# Fitting a minibinder to the ferric uptake regulation protein

On the ferric uptake regulation protein from Bacteroidales, loops and neighboring helices form a surface where methionine and proline sit among threonines and positively charged side chains. A 75-residue minibinder covers this patch.

Target sequence: MNTVQGTREYLLKYDIKPSMQRIAIMDYLMEHRVHPTADEIYNALYPTMPTLSKTTIYNTMKLFSEQGAVKALVIDEKNVRFDIDTSSHAHFMCLGCGCVYDLPIENQEAIQLEGVGELIITEIHLYYKGYCKKCAEENRKNILL

Starting binder: RTFPAKKALPFIFEEGGLEQDYLLVVEGDDIYLASVDGPEENVEAAKVDASVWSAFSPLRQARVLKAAEEYRAQQ

Here is the predicted structure of the unmutated complex.
Amino acid sequence: MNTVQGTREYLLKYDIKPSMQRIAIMDYLMEHRVHPTADEIYNALYPTMPTLSKTTIYNTMKLFSEQGAVKALVIDEKNVRFDIDTSSHAHFMCLGCGCVYDLPIENQEAIQLEGVGELIITEIHLYYKGYCKKCAEENRKNILL
Amino acid sequence: RTFPAKKALPFIFEEGGLEQDYLLVVEGDDIYLASVDGPEENVEAAKVDASVWSAFSPLRQARVLKAAEEYRAQQ
Repeated sequence: MNTVQGTREYLLKYDIKPSMQRIAIMDYLMEHRVHPTADEIYNALYPTMPTLSKTTIYNTMKLFSEQGAVKALVIDEKNVRFDIDTSSHAHFMCLGCGCVYDLPIENQEAIQLEGVGELIITEIHLYYKGYCKKCAEENRKNILL
Repeated sequence: RTFPAKKALPFIFEEGGLEQDYLLVVEGDDIYLASVDGPEENVEAAKVDASVWSAFSPLRQARVLKAAEEYRAQQ
């Protein structure tokens, strides 16, 4: 099986010229569906690509997002996170631990705007924030206030 | 380290049908190398120490040394 064939084809689908580092970054995203930040990608790749800077990773993720190969999530106010799953779905972030989860959008019509007139909507982002079960138990008092 | 990109020597390394673009700077006995993605005005380059060197294949090592020689010859 061609180890880089699928990733190369994915990049070309989005009009992105493949390179060793672009393939390595995209492989990481495909293998680790955890909504990483650019710093997390950097730390994961550093042992095998020590000359790849954080700046280069930021620039590469900007390219991937602009071409539609990934989604940039602003649910985490501290750091942009990235999602390889570009399908229509929602996200949840736990305010206690910072973990980000995928959620389905069960009623697509419920999030649509009707009668918007001359506005052209190109993106819809649905974010939920709250507490996962573990963090809710640890912060029960603060949540009720 | 950060260098102006125009002070660096660009080169392409190819292995296994894929390319890797690099920018290289030499200061004294030290080699600094950055993997880059397109044009940059400034580059954050890593010092090629034993740890970085050991991550390279023999072919990549040879190409880096050749680029370092080319850099020094242009000074």

All structures and shifts in binding here come from computation, not experiment. Each mutant is built from the best design so far, the incumbent, and compared with it; only improvements carry forward. Residues belong to the binder unless marked as the target's.

## 1. What does A55K do in the first helix?

Prediction: The modelled interaction gets stronger, and A55K is kept. Alanine rests against target P50. Lysine preserves that contact and reaches target P47, packing against it and hydrogen-bonding to its backbone, so its length probably helps.

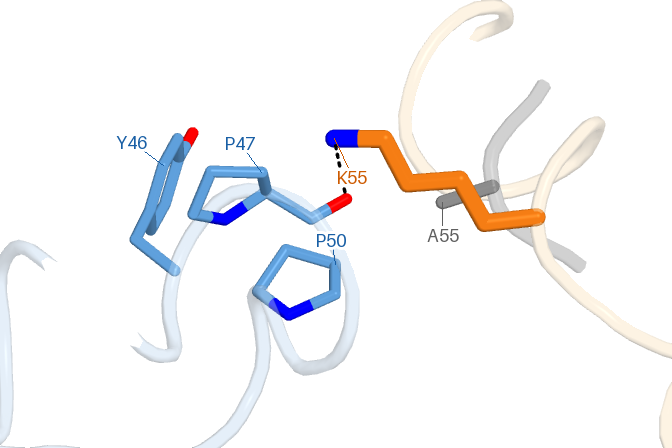
A55K near target Y46, P47 and P50, with the old side chain gray, the new one orange and target residues blue. Here and below, any dashes link polar atoms that lie close in one sampled model; only those that persist from model to model count as bonds in the text.

## 2. How does E19Y/R63Q fare?

Prediction: The pair is deleterious. In the third strand, E19 forms a salt bridge with target K17 and a backbone hydrogen bond with target M20. The mutant docks differently, placing Y19 against target T51 instead. Position 63 makes no lasting contact in either design.

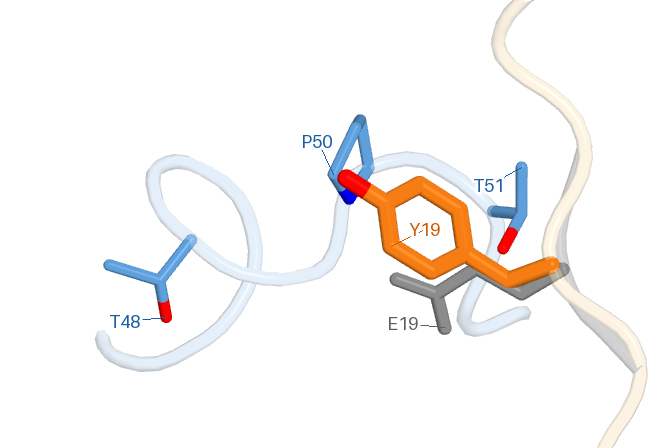
E19Y near target T48, P50 and T51, with the old binder overlaid on the new pose.

## 3. What follows from Q20H/R60F?

Prediction: Modelled binding weakens. Histidine still lies against target M20 but loses glutamine's hydrogen bonds to target Q21, and neighboring E19 loses its backbone bond. Position 60 gives up a glancing contact with target M20. The disturbed strand may explain the decline.

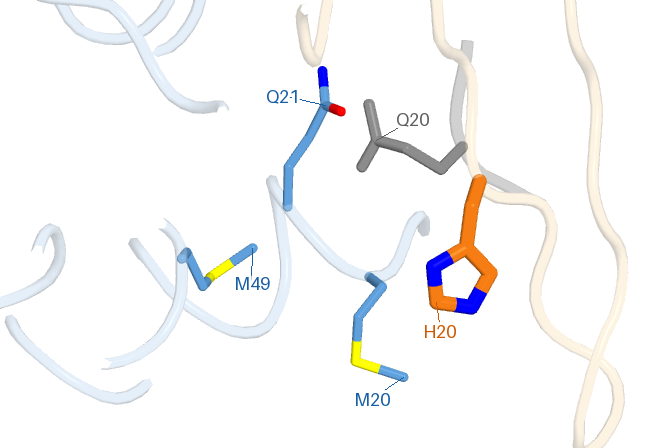
Q20H beside target M20, Q21 and M49.

## 4. What happens with E19K/D37A?

Prediction: The modelled interaction gets far weaker. The substitutions remove the acids that pair with target K17 and R22, plausibly spoiling the charge match. No reliable pose emerges, so the new contacts are unknown.

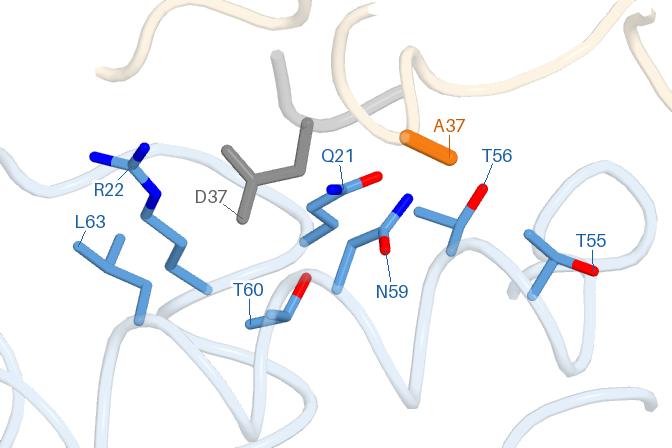
D37A overlaid on the earlier pose, near target R22, N59 and T60.

## 5. Where does E19Y/R60L lead?

Prediction: This pair is beneficial and joins the incumbent. Y19 keeps the backbone bond to target M20, trading the salt bridge for packing along target K17, P18 and S19 and a hydrogen bond to target R22. L60, in the second helix, has no persistent contact. Mutant 2 carries the same tyrosine, so the accompanying substitution appears to matter.

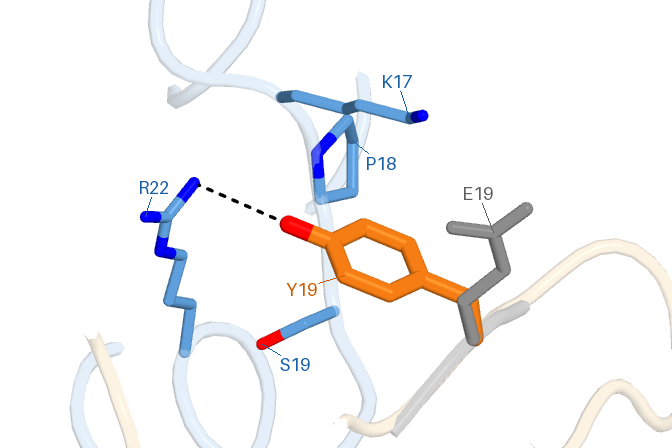
E19Y alongside target K17, P18, S19 and R22.

## 6. What is the effect of F13I/L18G?

Prediction: It is strongly deleterious. F13 and L18, on adjacent strands, both press against target M20, and L18 also meets target I23. Isoleucine and glycine only graze the methionine, suggesting that this hydrophobic patch needs fuller cover.

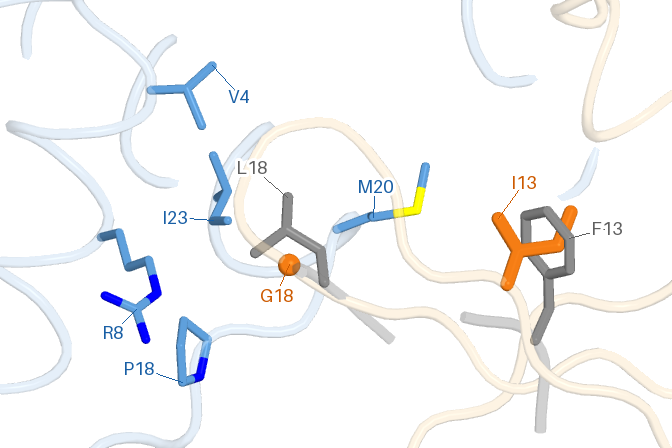
F13I/L18G around target P18, M20 and I23.

## 7. How does Y19E/E44D compare?

Prediction: The pair is neutral, and the incumbent stays. Glutamate gives up tyrosine's packing but recovers the salt bridge to target K17, while either acid at position 44 touches target S53. The two contact patterns at position 19 may be of similar value.

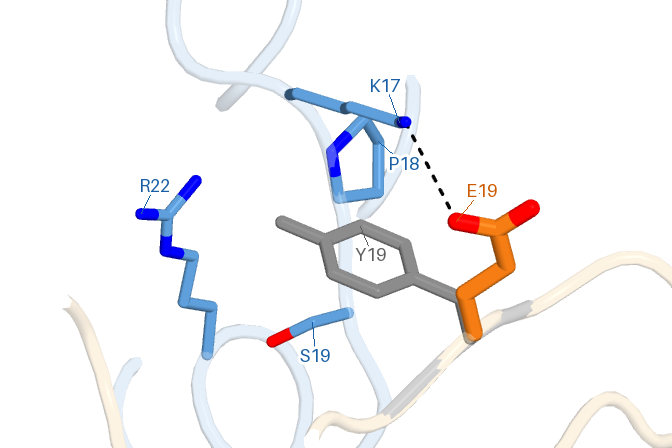
Y19E beside target K17, P18, S19 and R22.

## 8. What comes of E44N/V52K?

Prediction: The modelled interaction gets weaker. In the fifth strand, N44 only skims target S53, where glutamate packs, and E40 loses its hydrogen bond to target N59. K52 retains valine's contact with target P50. Both substitutions make the binder more positive, and neither can be blamed alone.

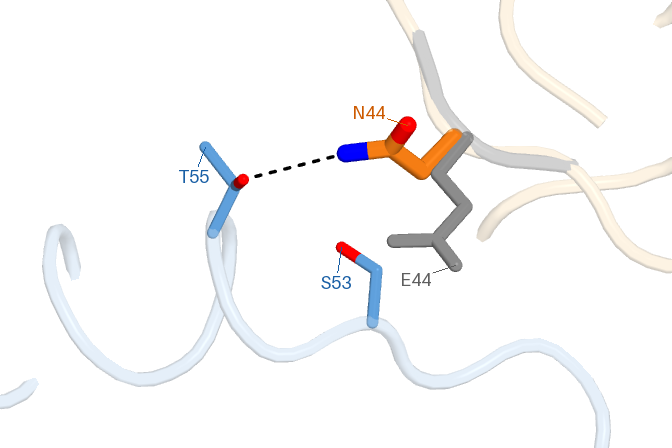
E44N near target S53 and T55.

## 9. How does the loop respond to V36T/D37Q?

Prediction: Expected binding falls sharply. Glutamine hydrogen-bonds to target N59 and T60 but lacks aspartate's salt bridge to target R22, and position 36 remains marginal. Neutral hydrogen bonds seem a poor replacement for the charge pair.

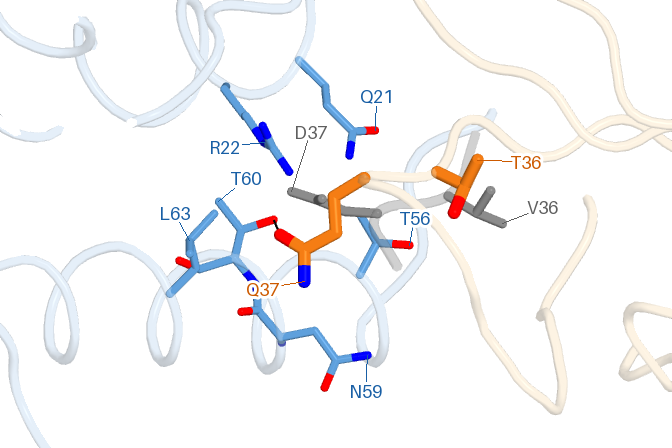
V36T/D37Q among target Q21, R22, N59 and T60.

## 10. What does E15G/L18Y change?

Prediction: A much weaker modelled interaction results. Tyrosine keeps leucine's partners and adds target V4, while position 15 loses a faint contact with target M20 and S35 stops packing against target T51. These shifts hardly explain so large a drop; glycine may destabilize the second strand.

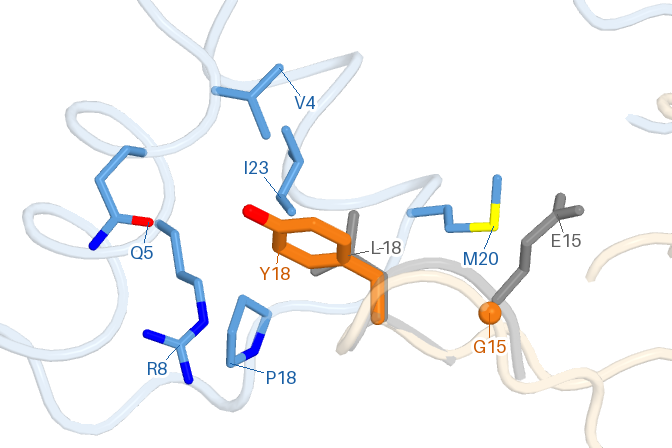
E15G/L18Y near target V4, M20 and I23.

## 11. What about A46V?

Prediction: Modelled binding is essentially unchanged, so alanine stays. Valine sits against target T51, which alanine only brushes from the fifth strand. The extra packing apparently adds little.

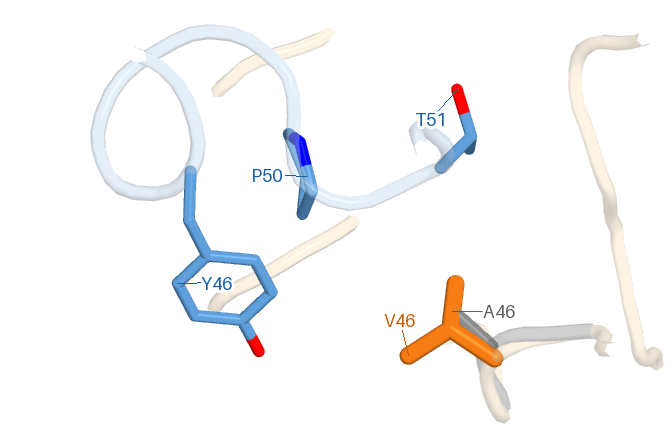
A46V facing target Y46, P50 and T51.

## 12. How does Y19L/S35H play out?

Prediction: It is highly deleterious, leaving no trustworthy pose. In the incumbent's fourth strand, S35 hydrogen-bonds to target Q21, T51 and T56 through its side chain or backbone. Histidine may be too bulky there, although losing Y19's ring and hydroxyl could also contribute.

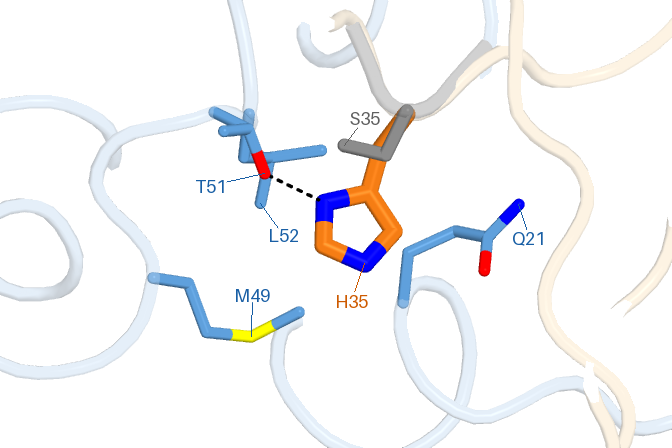
S35H near target Q21, M49, T51 and L52.

## 13. What happens with P4K/I12R?

Prediction: The modelled interaction strengthens, making this the incumbent. Neither original residue steadily touches the target, nor does K4 in the first strand. R12 lies near target K17, a like charge that would ordinarily repel it. The contacts do not explain this gain.

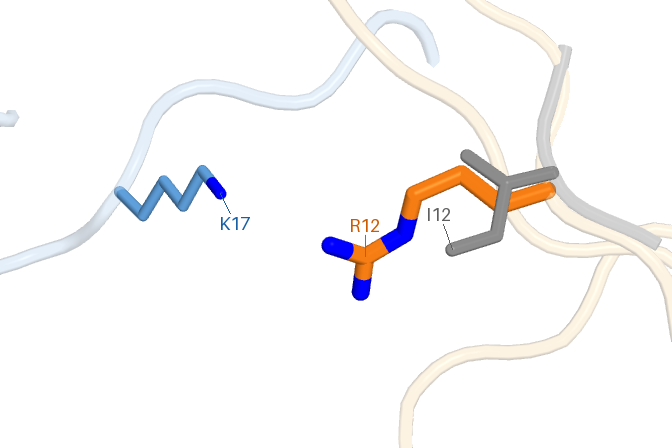
I12R near target K17.

## 14. How does L18F/L33I fare?

Prediction: The combination is deleterious. Phenylalanine keeps leucine's contacts and extends to target V4 and R8, while I33 in the fourth strand largely loses touch with target T51. As in mutant 10, a ring at position 18 adds contacts without improving the design.

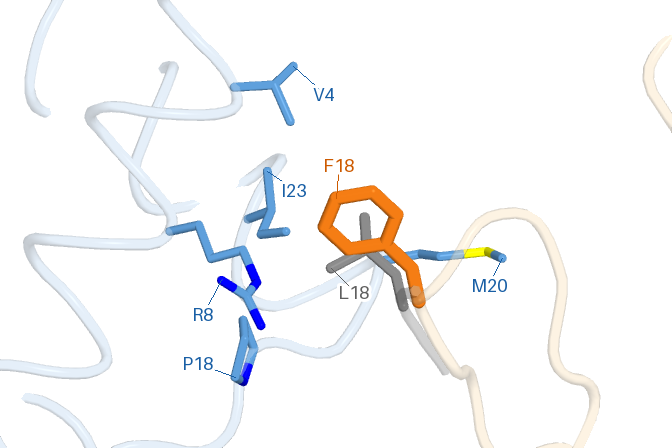
L18F among target V4, R8, M20 and I23.

## 15. What does L33S/E40Q do?

Prediction: The effect is neutral, and neither substitution is kept. Serine gives up most of the contact with target T51. In the loop, Q40 keeps glutamate's hydrogen bond to target N59 but not to target T56. Those lost contacts appear dispensable here.

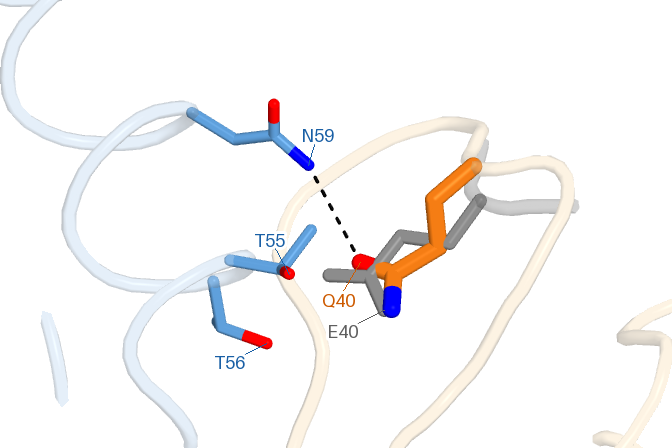
E40Q beside target T55, T56 and N59.

## 16. Where does L33E/V52Y lead?

Prediction: Modelled binding is far weaker, with no dependable pose. L33 and V52 originally lie against target T51 and P50, respectively. Burying a charge or crowding the proline with a large ring could be responsible.

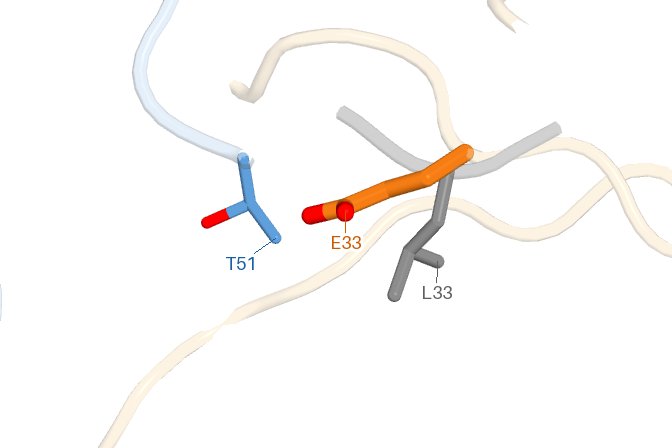
L33E near target T51.

## What this target wants from a binder

The best design carries P4K/I12R/E19Y/A55K/R60L. Its interface is confidently modelled, and it is predicted to bind far better than the starting binder.

Final binder: RTFKAKKALPFRFEEGGLYQDYLLVVEGDDIYLASVDGPEENVEAAKVDASVWSKFSPLLQARVLKAAEEYRAQQ

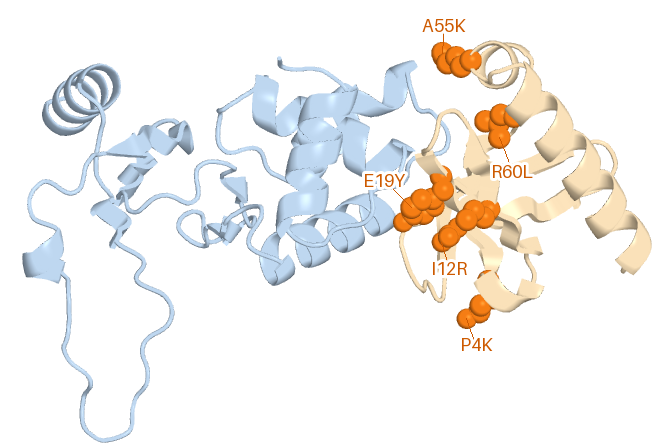
The final complex, with the target pale blue, the binder pale orange and substituted side chains as orange spheres.

The predictions favor hydrophobic cover from F13 and L18 over target M20, with backbone hydrogen bonds from position 19 to target M20 and position 35 to target T51. They favor a small, polar S35, an acidic D37 opposite target R22, and Q20 bonding to target Q21. Position 19 accommodates tyrosine or glutamate, depending on context. Around target P47 and P50, they favor compact V52 and long K55, the only substitution shown to help alone.

They disfavor stripping the methionine's cover, removing the charge at 37, or adding rings at 18, 35 or 52. Each of those cautions comes from paired substitutions, so the blame on any single position remains an inference.